# Refining an antibody Fv against phosphoribosyl-ATP pyrophosphatase

The target is phosphoribosyl-ATP pyrophosphatase from the Terrabacteria group.

Target sequence: MLRELESIIQDRKTNPREGSYTTTLFNAGIHKISQKVGEEAVEVIVAALGQTRAEQIGELSDLFYHTFVLMAQLDLTLDDVEAELRKRHTR

Starting Fv: VH: QVQLVQSGAEVKKPGASVKVSCKASGYTSRHYYMHWVRQAPGQGLEWVGWINIRDGPTFYAQKFRGRVTMTRDTSISTAYMELSRLRSDDTAVYYCARSSAFDDSQRMDYWGRGTLVTVSS VL: QAVLTQPPSVSGAPGQRVTISCTGSSSNNLGGDYVHWYQQLPGTAPKLLIYGNSNRASGVPDRFSGSKSGTSASLAITGLQAEDEADYYCQSYDSSVSALVFGGGTQLTVL

Co-folded model of the target and the binder:
């Protein structure tokens, strides 16, 4: 699913759609996208400290989504992140 | 479990306005669209528009622009649809339905039970 | 505003296979966008049945299937049962008017 989400977001970057939330983020640019990542990260902490499992999963999902938008804005991919993590894990 | 609970049936005269509510159980903080879809008696489904619940933007089908207003109150997890200058052909069941703002597929995965709005002289 | 064409009705006997078509008029809707299918049992709200052309929603039996080719999509029901008697709607996005569109609906009768 996460690779599928990445593909959807990358497609929306190159193929804007009127009425799309993702398109509004790319049109607003790096500052707004970065702000959303920070906001969702805080909401994950709030959920972890006092909210239900459903709320925790929801806020994590929102954080992953906005992080993938930020990565697309920066021309970074899941493969880039996985390569770095694999480098730290093995050997 | 997501549940969408809609307000009760309404009877209105032509020229009046109606405001239908849709309360979402268990969710207030997620980025999703609340769609409104109507169905006249014996007819098919007709999309009216959506509101992005978390951020507030709206998008209306061209047929309803100028007559419809969608709002939300995130403190009580409730979306609203107001339709003005009612005509007899606005008689329909009005459904709220949810889709994720993120995947852009705009599949409506949860539906309210509908609110009957009757416009009669 | 009906941009998606469905047959008004289809029928089949218990155990049979039926298909319901959904045809777009241009690439502005079915040619480039996902198709979703909804089931509406008598007196109830619509329920998501198939999304993204071919994915079954949670709890939907595998005798329901969807497919899409070009500007045409199809819902297939095998092993037809009495409880499948309902109205079925396809839905997509029409980029020419920046709007969601539903097909006109198909009434399925189980004989």
């Amino acid at each position: 699913m996460l690779r599928e989400l990445e593909s959807i977001i990358q497609d929306r970057k190159t193929n804007p759609r009127e009425g799309s939330y993702t398109t509004t983020l790319f049109n607003a640019g790096i500052h707004k996208i970065s702000q959303k990542v920070g906001e969702e990260a805080v909401e994950v902490i709030v959920a972890a400290l006092g909210q239900t499992r459903a709320e925790q999963i929801g806020e994590l999902s929102d954080l992953f989504y906005h992080t993938f938008v930020l990565m697309a804005q920066l021309d970074l991919t899941l493969d880039d992140v996985e390569a770095e993590l694999r480098k730290r894990h093995t050997r | 479990q997501v549940q969408l609970v809609q307000s009760g049936a309404e009877v209105k005269k032509p020229g009046a306005s109606v405001k239908v509510s849709c309360k979402a159980s268990g969710y207030t903080s997620r980025h999703y669209y609340m769609h409104w879809v109507r169905q006249a008696p014996g007819q098919g489904l007709e999309w009216v528009g959506w509101i992005n619940i978390r951020d507030g933007p709206t998008f209306y089908a061209q047929k309803f622009r100028g007559r419809v207003t969608m709002t939300r109150d995130t403190s009580i997890s409730t979306a609203y649809m107001e339709l003005s200058r009612l005509r007899s052909d606005d008689t329909a069941v009005y459904y709220c339905a949810r889709s994720s703002a993120f995947d852009d597929s705009q599949r409506m995965d949860y539906w309210g039970r509908g609110t009957l709005v009757t416009v009669s002289s | 505003q009906a941009v998606l064409t469905q047959p008004p009705s289809v029928s089949g006997a218990p155990g049979q296979r039926v298909t319901i078509s959904c045809t777009g008029s241009s690439s502005n809707n079915l040619g480039g966008d996902y198709v979703h299918w909804y089931q509406q049992l008598p007196g109830t709200a619509p329920k998501l049945l198939i999304y993204g052309n071919s994915n079954r929603a949670s709890g939907v039996p595998d005798r329901f299937s969807g497919s899409k080719s070009g500007t045409s999509a199809s819902l297939a029901i095998t092993g037809l049962q009495a409880e499948d008697e309902a109205d079925y709607y396809c839905q997509s996005y029409d980029s020419s008017v920046s709007a969601l569109v539903f097909g006109g609906g198909t009434q399925l009768t189980v004989l």

Every structure here is predicted, and every effect on binding is computed from those models rather than measured.

## 1. L:p.Tyr93Phe

L:p.Tyr93Phe leaves predicted binding about the same (H: and L: mark the antibody's heavy and light chains, target residues have no prefix, and each chain is numbered sequentially). Either ring at this CDR-L3 position lies against Arg17, so the hydroxyl seems dispensable. The starting Fv remains the template, our running best.

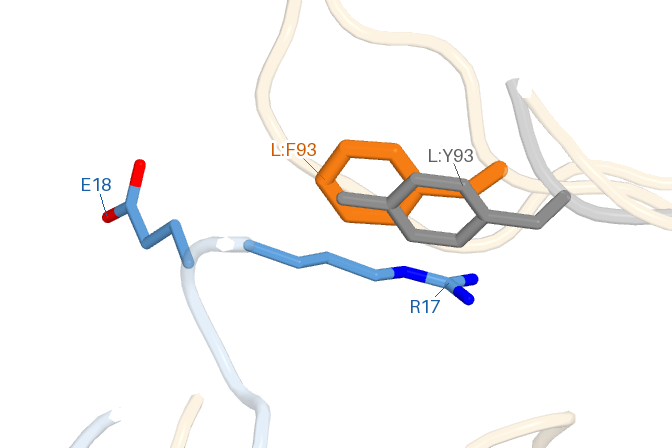
L:p.Tyr93Phe beside Arg17 and Glu18, with the old side chain gray, the new one orange and target residues blue. Dashes in these pictures mark polar contacts in a single prediction; the description keeps to bonds found in a majority of the models.

## 2. H:p.Ser29Leu/H:p.Arg30Lys

The modelled interface holds level with H:p.Ser29Leu/H:p.Arg30Lys. In CDR-H1, leucine gives up the serine's hydrogen bond to Glu59, while lysine, replacing an arginine that only grazes the target, forms a salt bridge with that glutamate. The template stays.

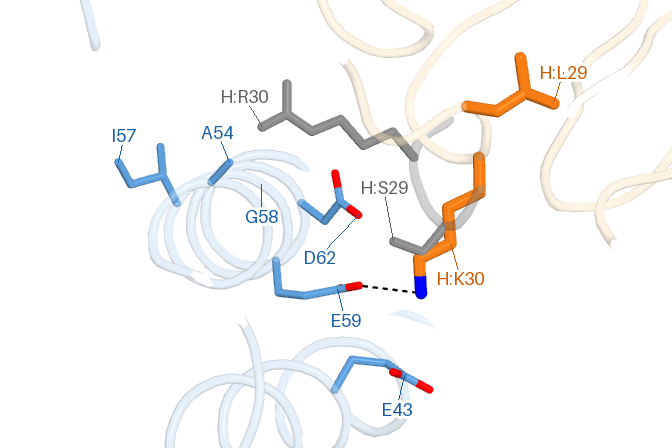
H:p.Ser29Leu/H:p.Arg30Lys near Glu43, Ala54, Glu59 and Asp62.

## 3. H:p.Ser29Pro

H:p.Ser29Pro is expected to make little difference. The hydrogen bond to Glu59 disappears again, as does the H:Arg54 salt bridge to Asp62, while H:Arg30 settles against Glu43. The serine's bond appears to be worth little.

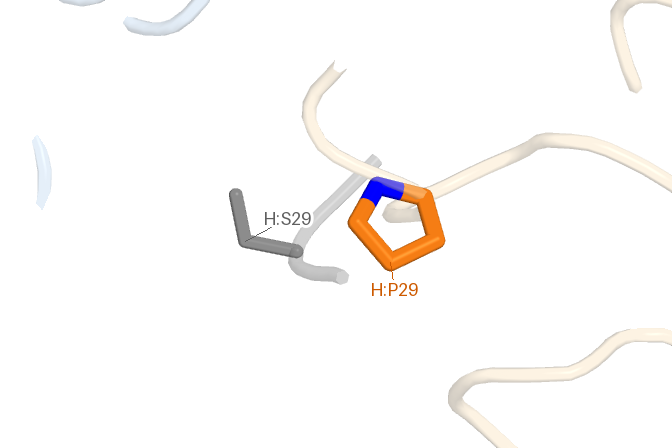
H:p.Ser29Pro, with the old binder superposed on the new pose.

## 4. L:p.Asn53Asp

With L:p.Asn53Asp we get a comparable predicted binder. Neither side chain at this CDR-L2 position keeps contact with the target, which probably explains the tolerance. Elsewhere, H:His31 comes away from Tyr21 without evident cost.

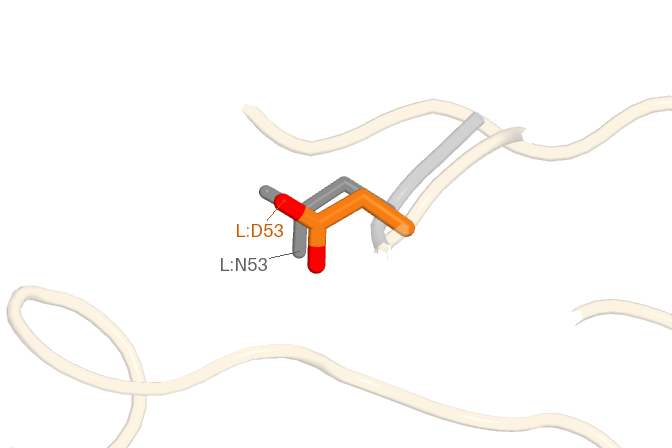
A close view of L:p.Asn53Asp.

## 5. H:p.Trp50Gln/H:p.Phe102Ile

H:p.Trp50Gln/H:p.Phe102Ile gives a better predicted binder and becomes the template. In CDR-H2, a tryptophan resting on Gly19 yields to a glutamine that hydrogen-bonds to its backbone, sensible chemistry opposite a residue with no side chain. In CDR-H3, phenylalanine spreads over Tyr21, Asp62, Tyr65 and His66, whereas isoleucine concentrates on Tyr65.

H:Gln106 gains a hydrogen bond to Arg17, while the backbone bond between H:Asp104 and Arg17 and the H:Arg54 bridge to Asp62 go. This variant alone cannot apportion the credit.

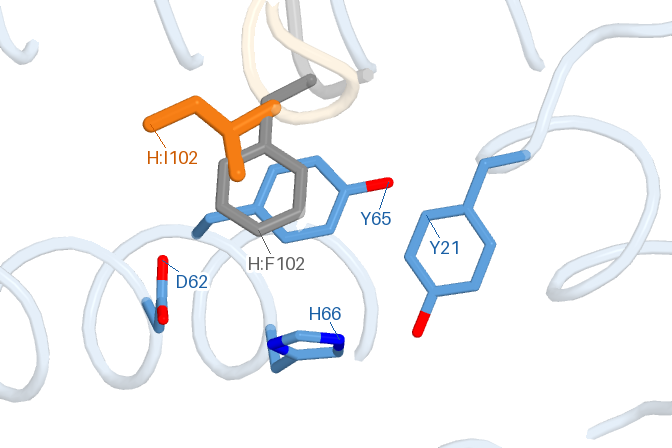
H:p.Phe102Ile among Tyr21, Asp62, Tyr65 and His66.

## 6. L:p.Tyr93Ala

L:p.Tyr93Ala is expected to hurt, and is dropped. Alanine hardly reaches Arg17, and although H:Asp104 picks up a salt bridge and a backbone hydrogen bond there, these do not compensate. The arginine probably benefits from an aromatic face to lie against.

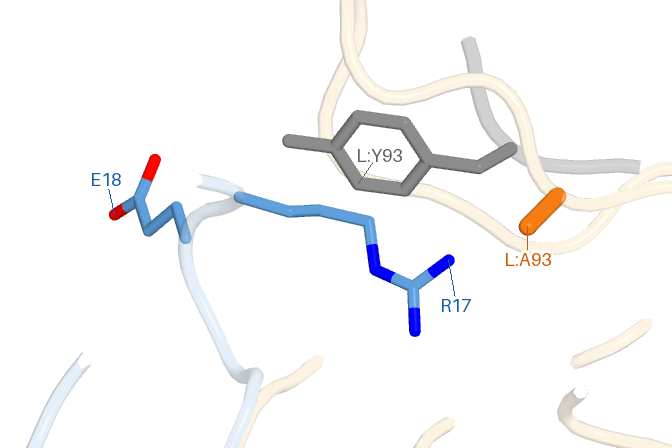
L:p.Tyr93Ala next to Arg17 and Glu18.

## 7. H:p.Tyr33Phe/H:p.Asn52Asp/H:p.Ala101Arg/L:p.Tyr93Trp

With H:p.Tyr33Phe/H:p.Asn52Asp/H:p.Ala101Arg/L:p.Tyr93Trp, the modelled interface improves greatly, and all four enter the template. H:Phe33 stays against Tyr21 but loses the tyrosine's hydrogen bonds to the Gly19 and Tyr21 backbone. H:Asp52, like the asparagine, only skims Tyr21. H:Arg101 keeps alanine's contact with Tyr21, though it brings positive charge near Lys36, and L:Trp93 still supports Arg17.

Nearby, H:Ile102 gains packing with Tyr21 and H:Asp104 with Ile8, while contacts from H:His31 to His66, H:Gln106 to Arg17 and L:Ser98 to Glu18 are lost. A better-seated CDR-H3 is plausible, but no single mutation can take the credit.

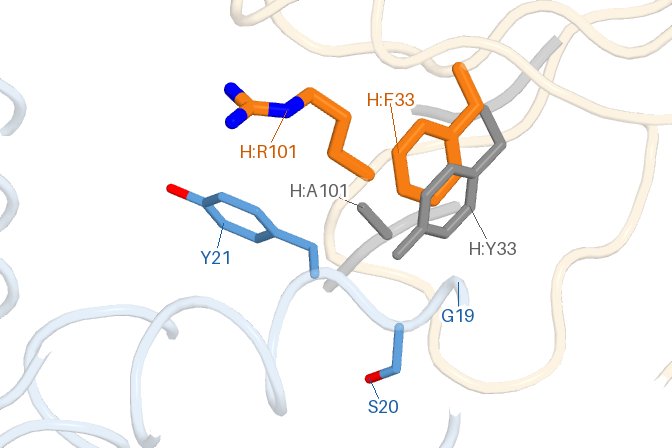
H:p.Tyr33Phe/H:p.Ala101Arg around Gly19, Ser20 and Tyr21.

## 8. H:p.Arg101Ala/H:p.Ile102Trp/L:p.Asp33Asn/L:p.Trp93Phe

H:p.Arg101Ala/H:p.Ile102Trp/L:p.Asp33Asn/L:p.Trp93Phe makes a far poorer predicted binder. H:Ala101 scarcely meets Tyr21, and H:Trp102 leaves that ring, lying against Ser61 and Tyr65 and hydrogen-bonding to Asp62. L:Phe93 still supports Arg17, but the CDR-L1 salt bridge to it becomes a hydrogen bond from L:Asn33. H:Arg54 also loses Glu39. Looser CDR-H3 packing around Tyr21 may contribute, though the causes are entangled.

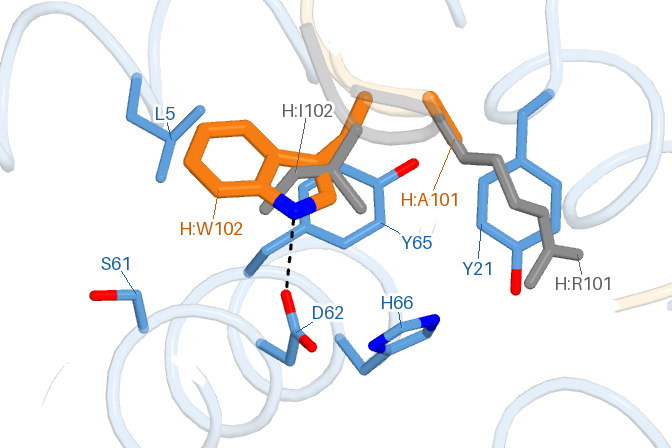
H:p.Arg101Ala/H:p.Ile102Trp with Tyr21, Ser61, Asp62 and Tyr65.

## 9. H:p.Asp104Ser

The modelled interface deteriorates with H:p.Asp104Ser. The aspartate sits against Ile8 and pairs with Arg12, whereas serine only brushes them. A regained hydrogen bond from H:Gln106 to Arg17 does not make up the difference, suggesting that the carboxylate's charge and reach matter.

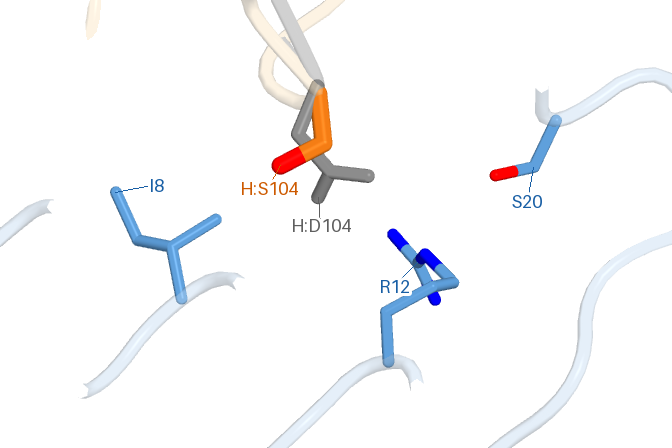
H:p.Asp104Ser facing Ile8, Arg12 and Ser20.

## 10. H:p.Ile102Phe

The reversion H:p.Ile102Phe is expected to hurt. Phenylalanine keeps isoleucine's contacts with Tyr21, Asp62 and Tyr65 and adds His66, so the contacts do not explain the result. It does isolate a preference for isoleucine in this template.

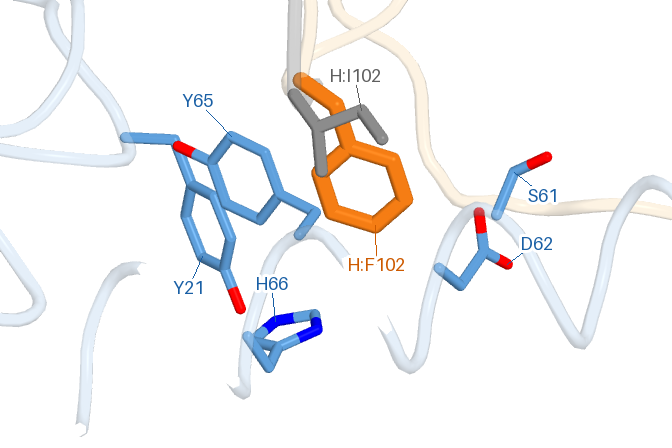
H:p.Ile102Phe amid Tyr21, Asp62, Tyr65 and His66.

## 11. L:p.Trp93Tyr

Predicted binding hardly moves with L:p.Trp93Tyr, and tryptophan stays. Both rings cover Arg17, consistent with a need for an aromatic residue rather than a particular one. Tryptophan is therefore unlikely to drive the gain in variant 7.

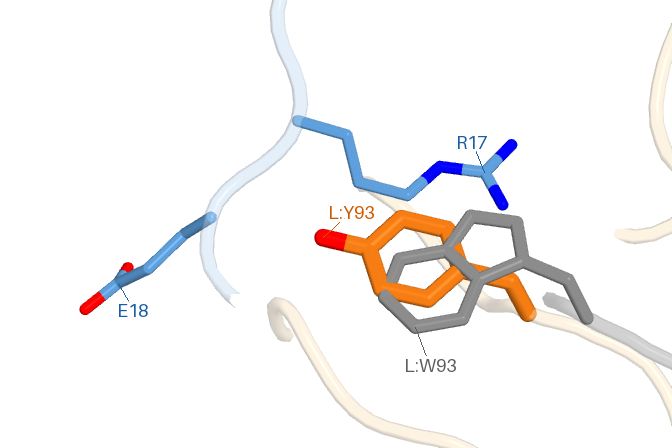
L:p.Trp93Tyr alongside Arg17 and Glu18.

## 12. L:p.Gly32Arg/L:p.Asn55Asp

L:p.Gly32Arg/L:p.Asn55Asp is expected neither to help nor to hurt, and is not retained. The CDR-L1 arginine just reaches Asp11 and Asn15, where glycine makes no lasting contact, and L:Asp55 remains as detached as the asparagine. Both positions look peripheral.

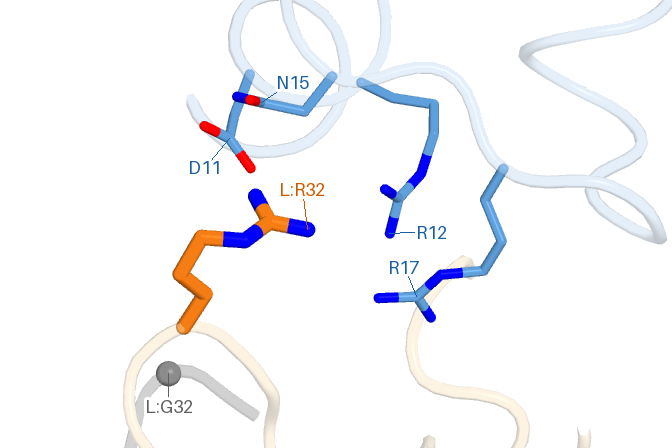
L:p.Gly32Arg near Asp11, Arg12, Asn15 and Arg17.

## 13. H:p.Thr28Pro/H:p.Phe59Glu

With H:p.Thr28Pro/H:p.Phe59Glu, the modelled interface deteriorates sharply. Proline fits against Ala54 and Glu55 more closely than threonine, but glutamate abandons the phenylalanine's packing on Glu18 and Gly19. L:Trp93 takes up contact there, yet H:Gln50 loses its bond to Gly19, H:Ile102 leaves Tyr21 and H:Asp104 leaves Ile8. Losing the ring is the likelier cause, although this pair cannot establish it.

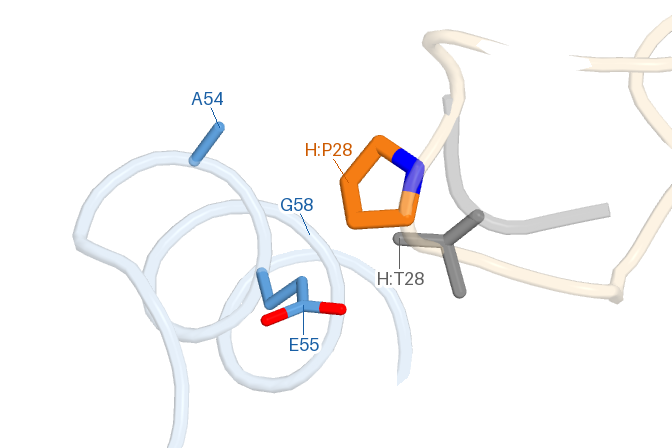
H:p.Thr28Pro by Ala54, Glu55 and Gly58, with the old binder superposed on the new pose.

## 14. H:p.Arg54Lys/H:p.Arg101Val/H:p.Ile102Phe/L:p.Asp33Asn

H:p.Arg54Lys/H:p.Arg101Val/H:p.Ile102Phe/L:p.Asp33Asn yields a similar predicted binder, so the template stands. H:Lys54 bridges Glu40 and Glu43 instead of Glu39 and Glu40. H:Val101 keeps Tyr21 without placing charge near Lys36, H:Phe102 adds His66, and L:Asn33 trades the Arg17 salt bridge for a hydrogen bond.

Since H:Phe102 alone is unfavorable, something apparently compensates. It could be the relieved repulsion, or new packing of H:Tyr27 on Ala54 and H:His31 on Tyr21.

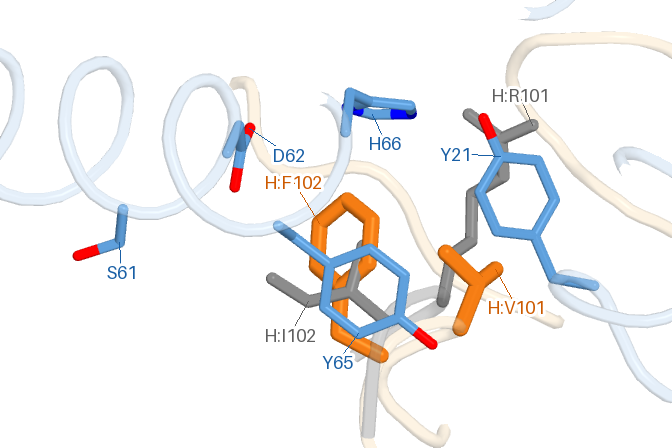
H:p.Arg101Val/H:p.Ile102Phe beside Tyr21, Asp62, Tyr65 and His66.

## 15. H:p.His31Asn

H:p.His31Asn is expected to help, and joins the template. Histidine makes only glancing contact with Glu40 and Asp62, while asparagine hydrogen-bonds to both and nestles against Asp62. The smaller amide seems to place its donor better within this acidic patch.

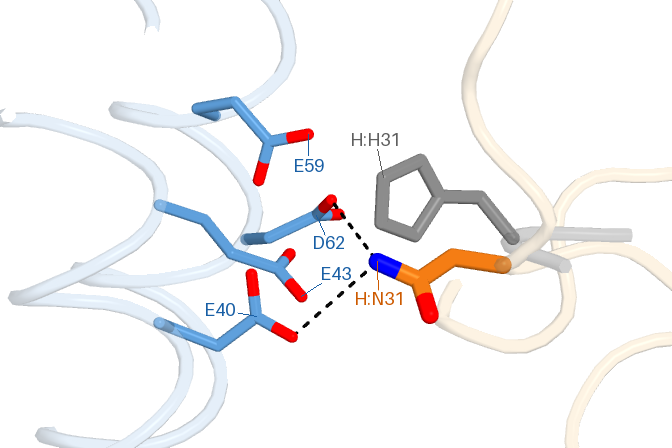
H:p.His31Asn among Glu40, Glu43, Glu59 and Asp62.

## 16. H:p.Phe33Asn/H:p.Arg54His

The H:p.Phe33Asn/H:p.Arg54His variant is a much poorer predicted binder. Asparagine loses the ring's contact with Tyr21. Histidine, shorter than arginine and mostly neutral, forfeits the salt bridges to Glu39, Glu40 and Glu43. The H:Asn31 hydrogen bonds and the H:Asp55 bridge to Lys36 also go, although H:Asp104 gains a bond to Ser20. Either mutation, or both, could be responsible.

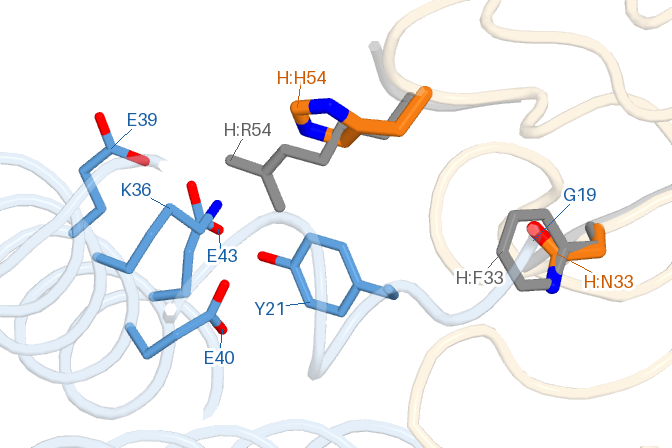
H:p.Phe33Asn/H:p.Arg54His with Tyr21, Lys36, Glu39, Glu40 and Glu43.

## 17. H:p.Ile102Trp/H:p.Asp104Trp

H:p.Ile102Trp/H:p.Asp104Trp is expected to hurt badly. It removes the isoleucine on Tyr65 and the aspartate at Ile8 and Arg12. The resulting complex is too uncertain to read contacts from, so crowding and lost charge pairing are only guesses.

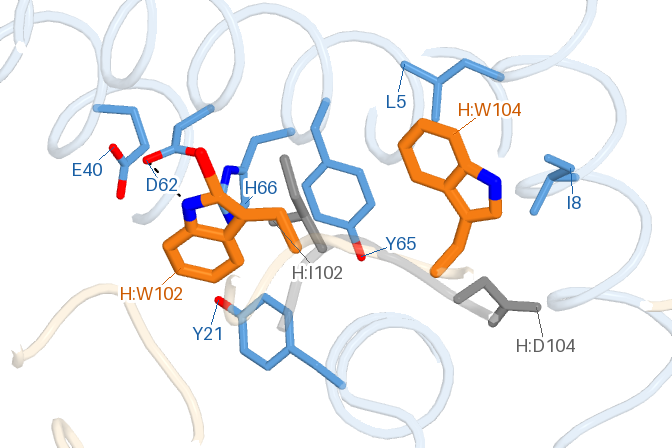
H:p.Ile102Trp/H:p.Asp104Trp drawn with Ile8, Tyr21, Asp62 and Tyr65.

## 18. H:p.Phe59Asn

Under H:p.Phe59Asn, the modelled interface deteriorates severely. This position lets go of Glu18 and Gly19, and the Fv shifts. H:Gln50 loses its bond to Gly19, H:Asn31 to Glu40 and H:Arg54 to Glu43. New contacts from H:Asp104 to Arg17 and Ser20, and from L:Trp93 to Glu18, do not rescue it. Since a neutral replacement is enough to do this, the ring itself probably anchors the pose.

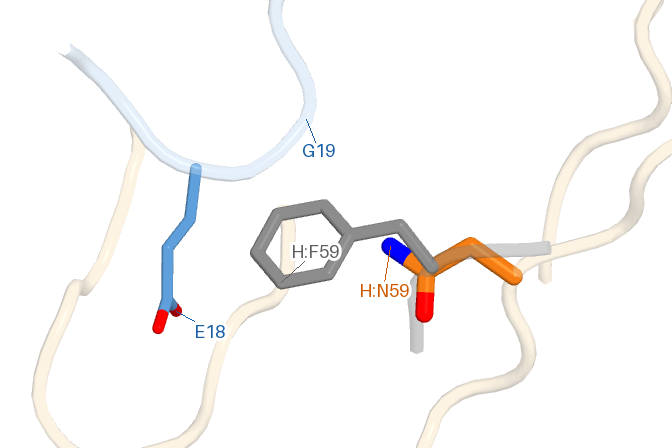
H:p.Phe59Asn opposite Glu18 and Gly19.

## The resulting Fv

Variant 15 is the best overall, a far better predicted binder than the start, with a confidently modelled interface. It carries H:p.His31Asn/H:p.Tyr33Phe/H:p.Trp50Gln/H:p.Asn52Asp/H:p.Ala101Arg/H:p.Phe102Ile/L:p.Tyr93Trp.

Final sequence: VH: QVQLVQSGAEVKKPGASVKVSCKASGYTSRNYFMHWVRQAPGQGLEWVGQIDIRDGPTFYAQKFRGRVTMTRDTSISTAYMELSRLRSDDTAVYYCARSSRIDDSQRMDYWGRGTLVTVSS VL: QAVLTQPPSVSGAPGQRVTISCTGSSSNNLGGDYVHWYQQLPGTAPKLLIYGNSNRASGVPDRFSGSKSGTSASLAITGLQAEDEADYYCQSWDSSVSALVFGGGTQLTVL

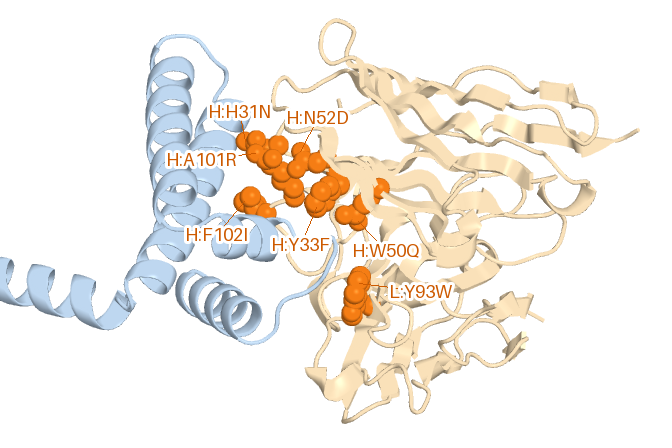
The final complex, with the target pale blue, the Fv pale orange and mutated side chains as orange spheres.

## What this target wants

Along the stretch from Arg17 to Tyr21, the predictions favor aromatic cover: H:Phe59 over Glu18 and Gly19, and tyrosine, phenylalanine or tryptophan at L:93 against Arg17. H:Phe33 and H:Arg101 on Tyr21, H:Gln50 at the Gly19 backbone and L:Asp33 at Arg17 complete that surface, though none is tested alone.

On the helices, they favor an acid at H:104 for Arg12, isoleucine at H:102 against Tyr65, and a small amide at H:31 for Glu40 and Asp62. A long, positive side chain at H:54 probably suits Glu39, Glu40 and Glu43.

The models argue against polar replacements for H:Phe59, trimming L:93 to alanine and removing the charge of H:Asp104. Tryptophan at H:102 also looks risky, although it appears only in combinations.